Designing a minibinder against LptA

The target is the lipopolysaccharide transport periplasmic protein LptA from Paracoccaceae.

Target sequence: MRPRFFRFLLAVSLIAPIAAAAQTTGVQLGGFTNPNPDAPVEITSKRLDLSRAAGTALFTGDVVAIQGEMRLNAQWVLVEYVMLPDGTVGQDIDTITARDKVLLVTPTEAAEGDEAIYHPLTNDVVMTGNVLLTQGTNTVAGDKMTVDLETGMGQVEGRVRTILQPGSEKKKTP

Starting binder sequence: SKKYRLPLSDVLGVDVDDDSDVDVEVEDDGDGPRIVAVVLNSPKGLFEVIALIYYIAVKVEELQ

The two are predicted to dock like this:
Amino acid sequence: MRPRFFRFLLAVSLIAPIAAAAQTTGVQLGGFTNPNPDAPVEITSKRLDLSRAAGTALFTGDVVAIQGEMRLNAQWVLVEYVMLPDGTVGQDIDTITARDKVLLVTPTEAAEGDEAIYHPLTNDVVMTGNVLLTQGTNTVAGDKMTVDLETGMGQVEGRVRTILQPGSEKKKTP
Amino acid sequence: SKKYRLPLSDVLGVDVDDDSDVDVEVEDDGDGPRIVAVVLNSPKGLFEVIALIYYIAVKVEELQ
Repeated sequence: MRPRFFRFLLAVSLIAPIAAAAQTTGVQLGGFTNPNPDAPVEITSKRLDLSRAAGTALFTGDVVAIQGEMRLNAQWVLVEYVMLPDGTVGQDIDTITARDKVLLVTPTEAAEGDEAIYHPLTNDVVMTGNVLLTQGTNTVAGDKMTVDLETGMGQVEGRVRTILQPGSEKKKTP
Repeated sequence: SKKYRLPLSDVLGVDVDDDSDVDVEVEDDGDGPRIVAVVLNSPKGLFEVIALIYYIAVKVEELQ
């Protein structure tokens, strides 16, 4: 029997690379670097569990942490403390880990992902898993976001995509 | 729910320069008391307050 004319092997391959393929994109997240430190801090959840043996505090269920216009949402937040040589819980934190629908919000930015880890020693946040950063009309999606909380400098990396949504809402005249 | 107001010095077990109070809300729905809210009005950042949570919670447990 006849082989068909094969003239369609090529049309779909013309644009293999996506312009925003797996690169690193730098971002400035100034809203996270200087929260209003004079504003009260409020933390709410359905449950808070302590473990003296593990040196942990665990928030579960609709966790909300707010200071001024900065907000953290997650379903699970674990605080791991530095253990002292005598086996007691220290006052320093090793890490804070947030999981499950993690959302970090300021007036100017929103970052969401599956997990975020705060490292006090380096004063940074690492967010991983379906990361979506919105800053004004810019949206950057990727696998991982790192933010230096001293400078506000950060980057999104891993399958990075930039999504522009211009003019999503027009003002109406009264 | 039951509300506690704790001096920060009592939470830390030492005299501090910070006169702030910690407000804690506790719900008891049959499984024993559970902390559901912590509010601190102090010149401390969010992560600094999170660092204090263990000690705040221990202090509340001592009062029950």

All structures and outcomes here are computational: they are predicted by a model, not measured in an assay.

We begin with N41D+A51I. Binder loop residue N41 rests on target P40, while A51, in the binder's second helix, packs against target I93 and hydrogen-bonds through its backbone to target Y81. The calculation strongly disfavors this mutant, so the starting sequence remains our working design. D41 still meets P40, and I51 touches target Q91 and I93, but the bond from position 51 to Y81 is gone. A bulkier side chain may push the helix out of place, although the new charge at 41 could also contribute.

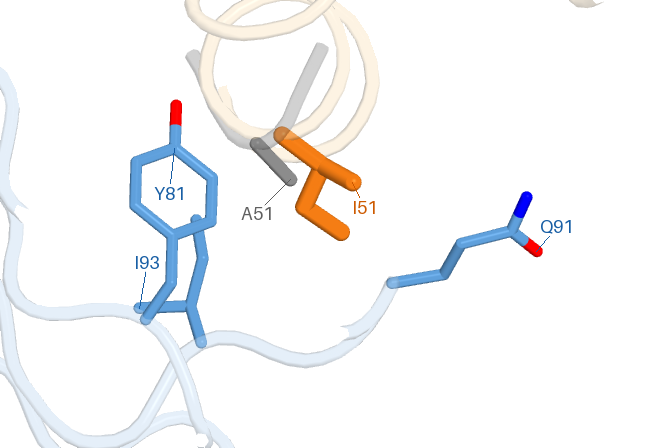
A51I beside target Y81, Q91 and I93, with the old side chain in gray, the new one in orange and target residues in blue. Dashes in these pictures mark polar contacts in a single prediction; only those that persist from model to model count as bonds in the text.

A37S changes an alanine in the binder's third strand that only grazes target I43 and T44. It is strongly disfavored and is dropped. Serine makes the same faint contacts and also brushes target E42, which does little to explain so large an effect.

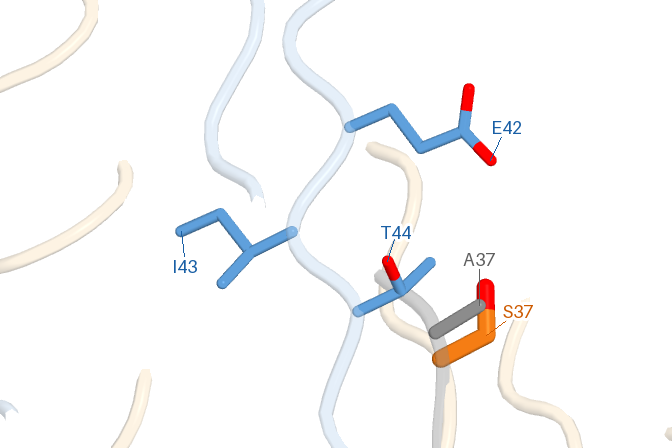
A37S with target E42, I43 and T44.

In S42L+Y55F, the loop serine lies lightly against target P37 and A39. The helix tyrosine packs on target G90 and Q91 and hydrogen-bonds to the backbone of target V89, G90 and Q91. The calculation disfavors the pair, and we keep the working design. L42 makes only glancing contacts. F55 keeps the packing and adds target Y81, but has no hydroxyl for hydrogen bonding. That loss is a plausible cause, though the two mutations cannot be separated.

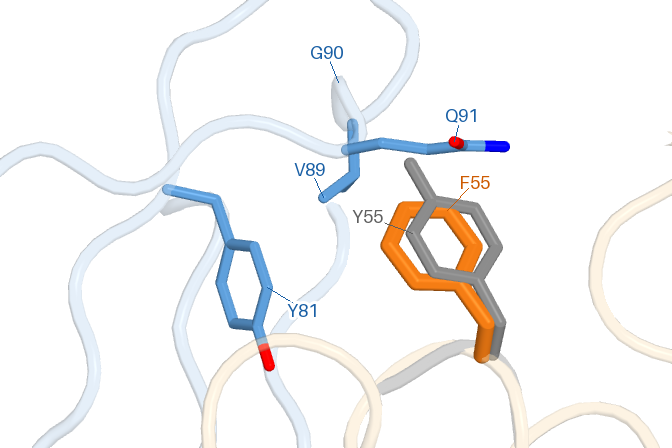
Y55F with target Y81, V89, G90 and Q91.

A57S adds a hydroxyl to a binder helix alanine that sits against target L50. This mutant is set aside, heavily disfavored by the calculation. Serine still touches L50, so the cost may come from placing a polar group against a hydrocarbon side chain, or from serine's lower tendency to form a helix.

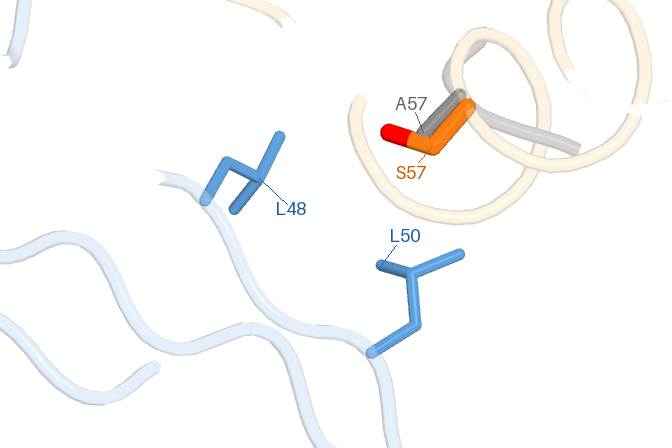
Binder mutation A57S with target L48 and L50.

I35L+V39T alters two residues of the third strand, where I35 packs against target L48 and V39 against target E42. The pair is strongly disfavored and is not kept. L35 leaves L48 and just skims target S45, while T39 has only faint contact with target P40, V41 and E42. Both positions lose packing, and either could be responsible.

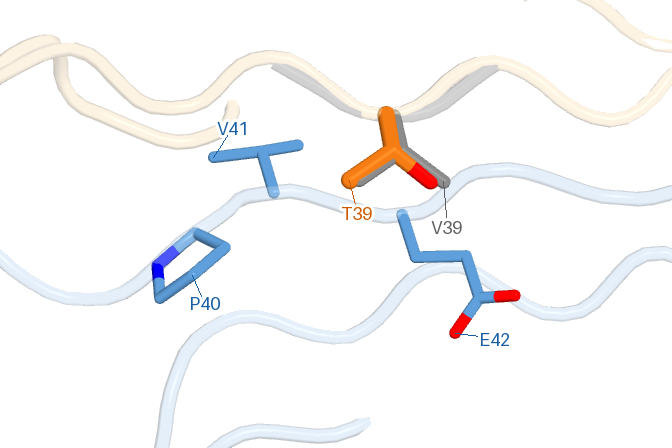
V39T with target P40, V41 and E42.

V36A shortens a binder strand residue whose backbone hydrogen-bonds to that of target S45. The calculation disfavors it, leaving the working design unchanged. The backbone bond survives, so the contacts offer no explanation. Perhaps alanine supports the strand less well than a larger residue does.

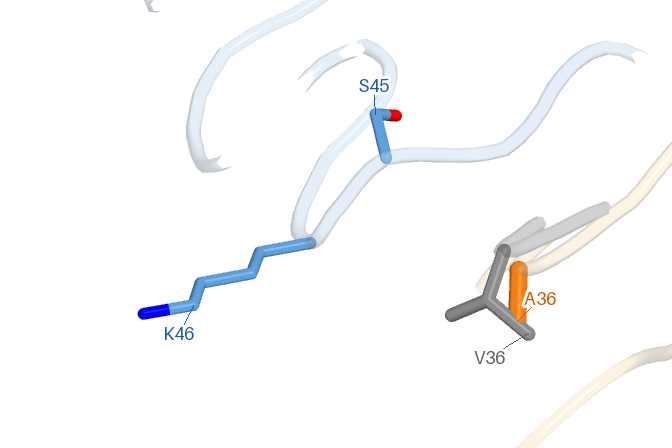
V36A with target S45 and K46.

V36H+V39Y replaces the valine paired with target S45 and the valine resting on target E42. The calculation is essentially indifferent, and the mutations are not adopted. H36 retains the backbone pairing and adds a side-chain hydrogen bond to the backbone of S45, while Y39 packs on target P40 instead of E42. Both may be tolerated, or a gain at one may offset a loss at the other.

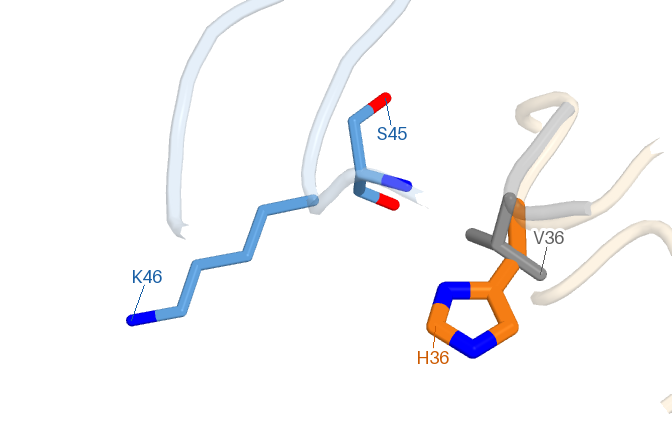
V36H with target S45 and K46.

A51V returns to the helix alanine that touches target I93 and bonds to target Y81, this time on its own. It is strongly disfavored and is discarded. No reliable bound arrangement emerges, so there are no new contacts to read. Together with the isoleucine mutant, this suggests that the site has little room for a branched side chain.

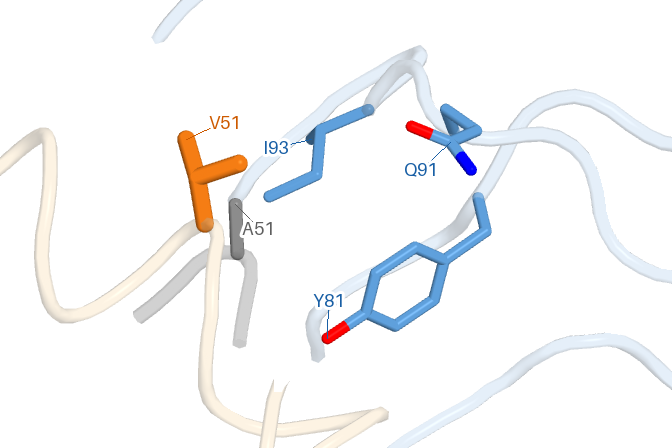
A51V with target Y81, Q91 and I93.

I53S puts a small polar residue in place of a helix isoleucine that packs against target I43, L48 and F59. The calculation favors it, and it becomes the working design. S53 still touches L48 and F59 and forms a hydrogen bond to target Y81. Binder I35 gains a backbone bond with target L48, and binder L46 picks up target I66 and Q67, although binder I50 loses its contacts with target V79 and Y81. Removing bulk may let the strand and helix settle more closely into the site.

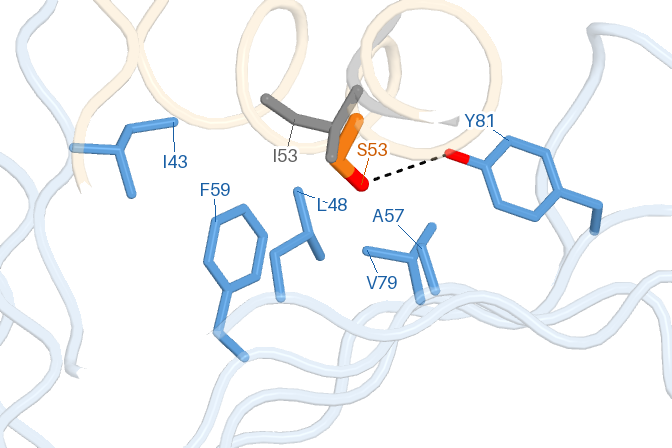
I53S with target I43, L48, A57, F59, V79 and Y81.

A37S+V38L is built on this new background. Binder A37 lightly touches target I43 and T44, and V38 pairs with I43 backbone to backbone. The mutant is favored, and both mutations join I53S in the working design. S37 again makes only faint contacts, whereas L38 keeps the pairing and now packs against target I43 and F59. The longer leucine may fill space opened by I53S. Since A37S alone was strongly disfavored earlier, it is tempting to credit the leucine, but the background has changed and V38L is not tested alone.

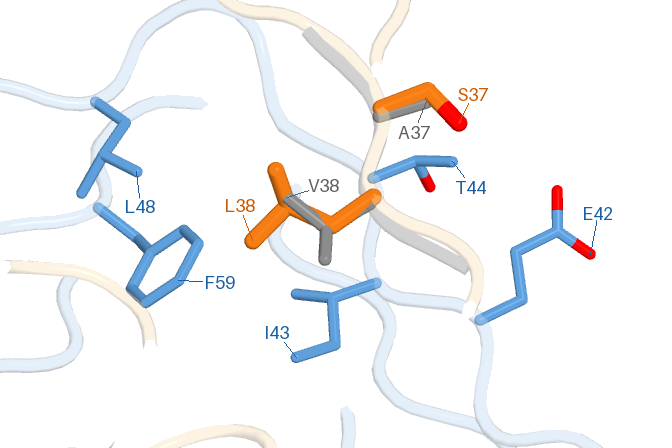
V38L and A37S with target E42, I43, T44, L48 and F59.

F47V shrinks a binder helix residue that lies against target I96, Y118 and L149. The calculation strongly disfavors the change, so phenylalanine stays. Valine reaches only Y118, suggesting that a large side chain is needed to span this hydrophobic patch.

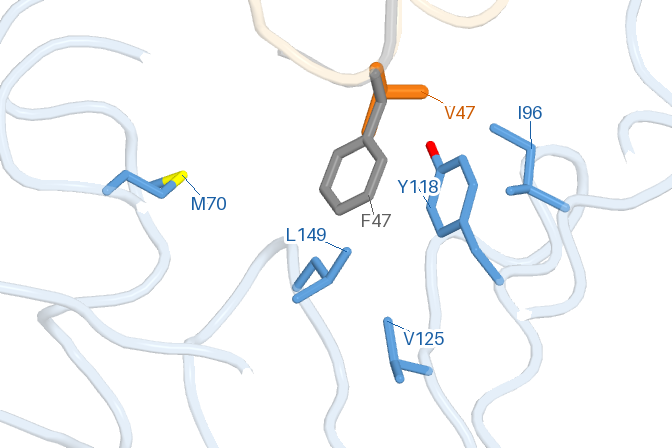
F47V with target M70, I96, Y118, V125 and L149.

A51L tries leucine at the alanine that still contacts target Y81 and I93. This mutant is strongly disfavored and is left behind, with no dependable model of the complex. Leucine suits helices well, so size is a likelier common problem than helix preference for isoleucine, valine and leucine here.

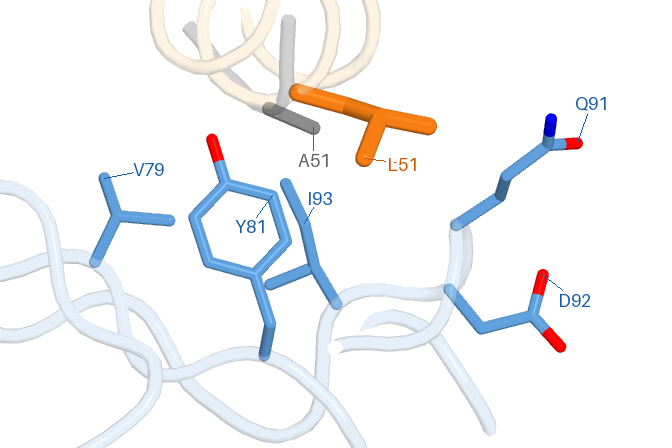
A51L with target V79, Y81, Q91, D92 and I93.

K44R exchanges one positive residue for another in the binder loop, at a position whose backbone hydrogen-bonds to target Q67. Arginine is favored by the calculation and enters the working design. It keeps that bond and adds no contact, so the reason for the gain is unclear. Binder L38 actually loses its packing on target I43, and binder S53 its bond to target Y81, implying that neither interaction is essential.

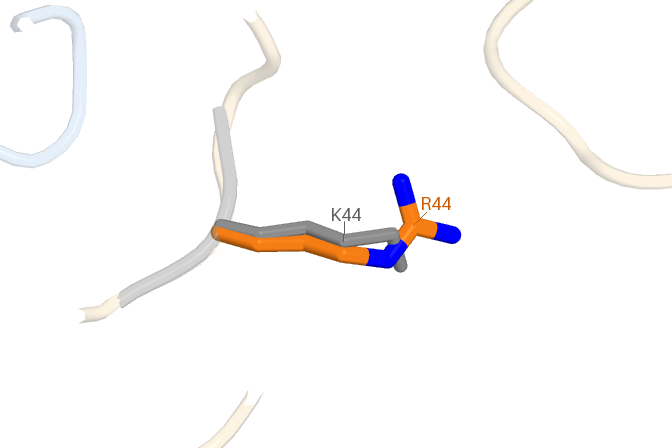
K44R, with no target residue near enough to be drawn.

N41Y+R44W brings aromatic residues into that loop, replacing the asparagine on target P40 and the arginine whose backbone bonds to target Q67. The pair is strongly disfavored, and the working design stands. Both contacts persist, and binder L38 even regains its packing on target I43, so the contacts do not account for the result. The bulky rings may suit the loop poorly, or the lost charge may matter.

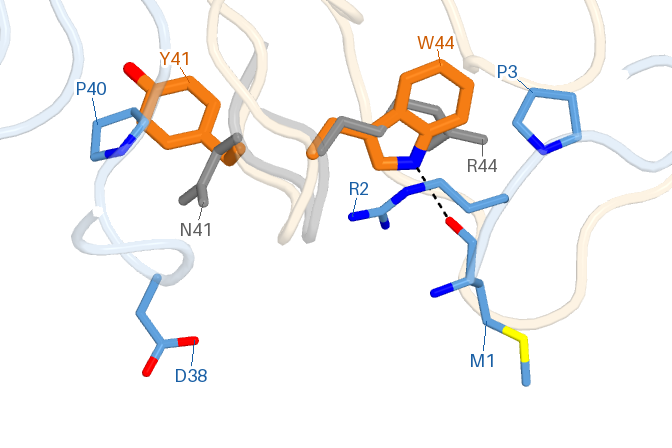
R44W and N41Y with target M1, R2, P3, D38 and P40.

Y55A removes the ring that packs against target Y81, G90 and Q91 and whose hydroxyl bonds to the target backbone from V89 to Q91. The calculation disfavors it, and tyrosine is retained. Alanine makes only slight contact with Y81, and binder F47 loses touch with target I96. Like the earlier phenylalanine mutant, this one lacks the hydroxyl, consistent with those hydrogen bonds being useful.

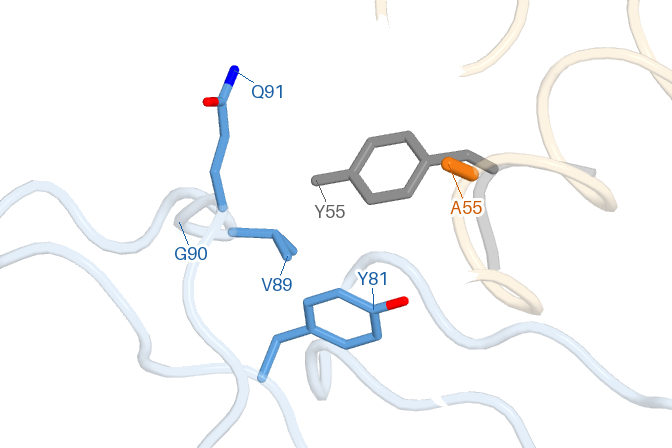
Y55A with target Y81, V89, G90 and Q91.

D21F+L40V combines a position in the binder's second strand that has no lasting target contact with one in the third strand that pairs with the backbone of target V41. The outcome is about level with the working design, which we keep. F21 also makes no lasting contact, and V40 preserves the pairing, though binder N41 slips off target P40. A backbone bond can evidently accommodate either side chain at position 40.

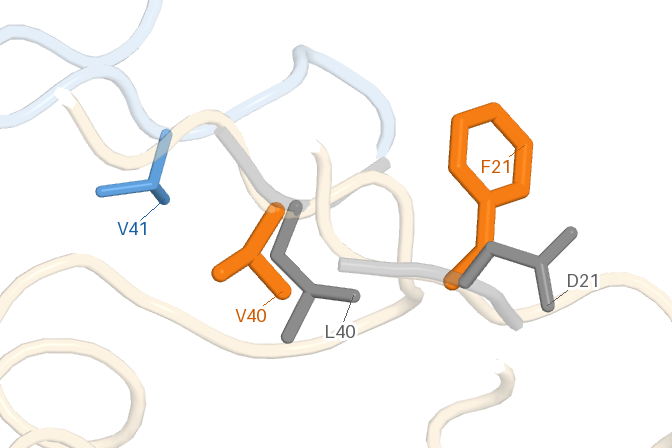
L40V and D21F with target V41.

A57N places an amide at the binder alanine facing target L50. It is strongly disfavored and is not carried forward. The calculation finds no convincing way to seat this binder. As with serine, a polar residue that is less suited to helices seems a poor substitute for alanine here.

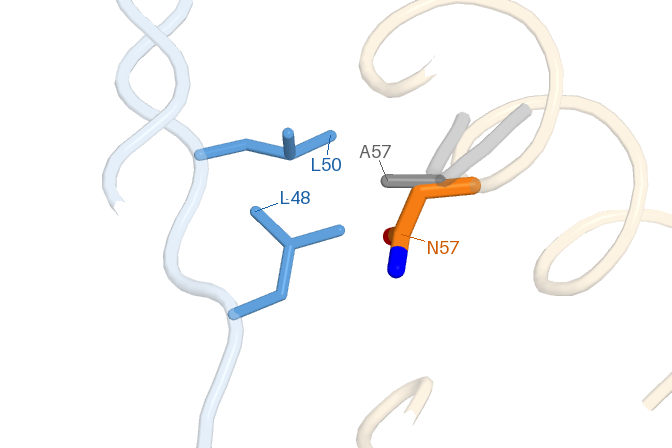
Binder mutation A57N with target L48 and L50.

In I35M+V49F, the strand isoleucine both packs on target L48 and bonds to its backbone, while the helix valine rests against target V41. The calculation strongly disfavors the mutant, and the working design is unchanged. The bound arrangement is too uncertain to interpret. Methionine may fit L48 poorly, or phenylalanine may crowd V41, but we cannot tell which.

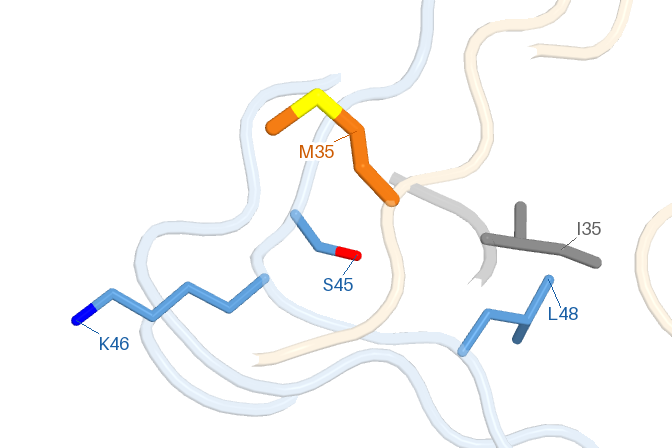
I35M with target S45, K46 and L48, shown by laying the mutant onto the earlier design's pose.

The best design overall carries A37S+V38L+K44R+I53S. It is strongly favored over the starting sequence, and its interface is predicted with confidence.

Final binder sequence: SKKYRLPLSDVLGVDVDDDSDVDVEVEDDGDGPRIVSLVLNSPRGLFEVIALSYYIAVKVEELQ

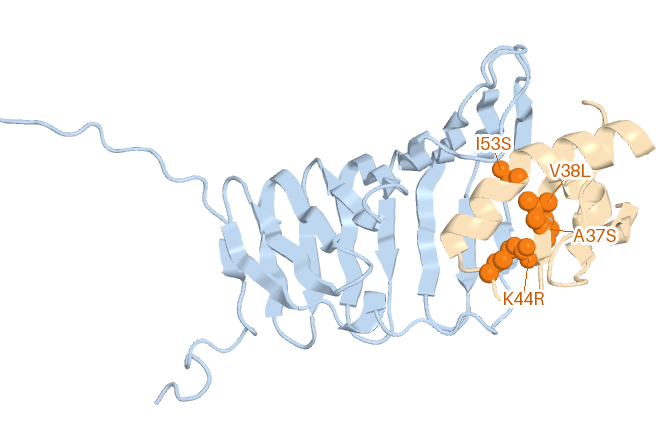
The whole final complex, with the target in pale blue, the binder in pale orange and side chains that differ from the start as orange spheres.

For this target, the predictions favor a binder that lays a strand alongside target V41 to L48 and a helix across the neighboring hydrophobic surface. Binder positions 35, 36, 38 and 40 supply the backbone pairing. The favored design has isoleucine at 35 against target L48 and leucine at 38 against target F59, although neither choice is tested in isolation. In the loop, arginine is preferred to lysine at 44, for reasons the contacts leave open.

Along the helix, the predictions favor matching each side chain to the available space. Binder F47 provides a large hydrophobic group for target I96, Y118 and L149, and Y55 provides a ring and hydroxyl for target V89 to Q91. Binder L46, V49, I50 and Y54 add further packing, and E61 forms a modelled salt bridge with target R52, but their individual value is untested. Small residues are preferred at three sites: alanine at 51 near target Y81 and I93, serine at 53 near target L48 and F59, and alanine at 57 against target L50. The changes to avoid, by these predictions, are added bulk at 51, polar groups at 57, and trimming the side chains at 36, 47 or 55.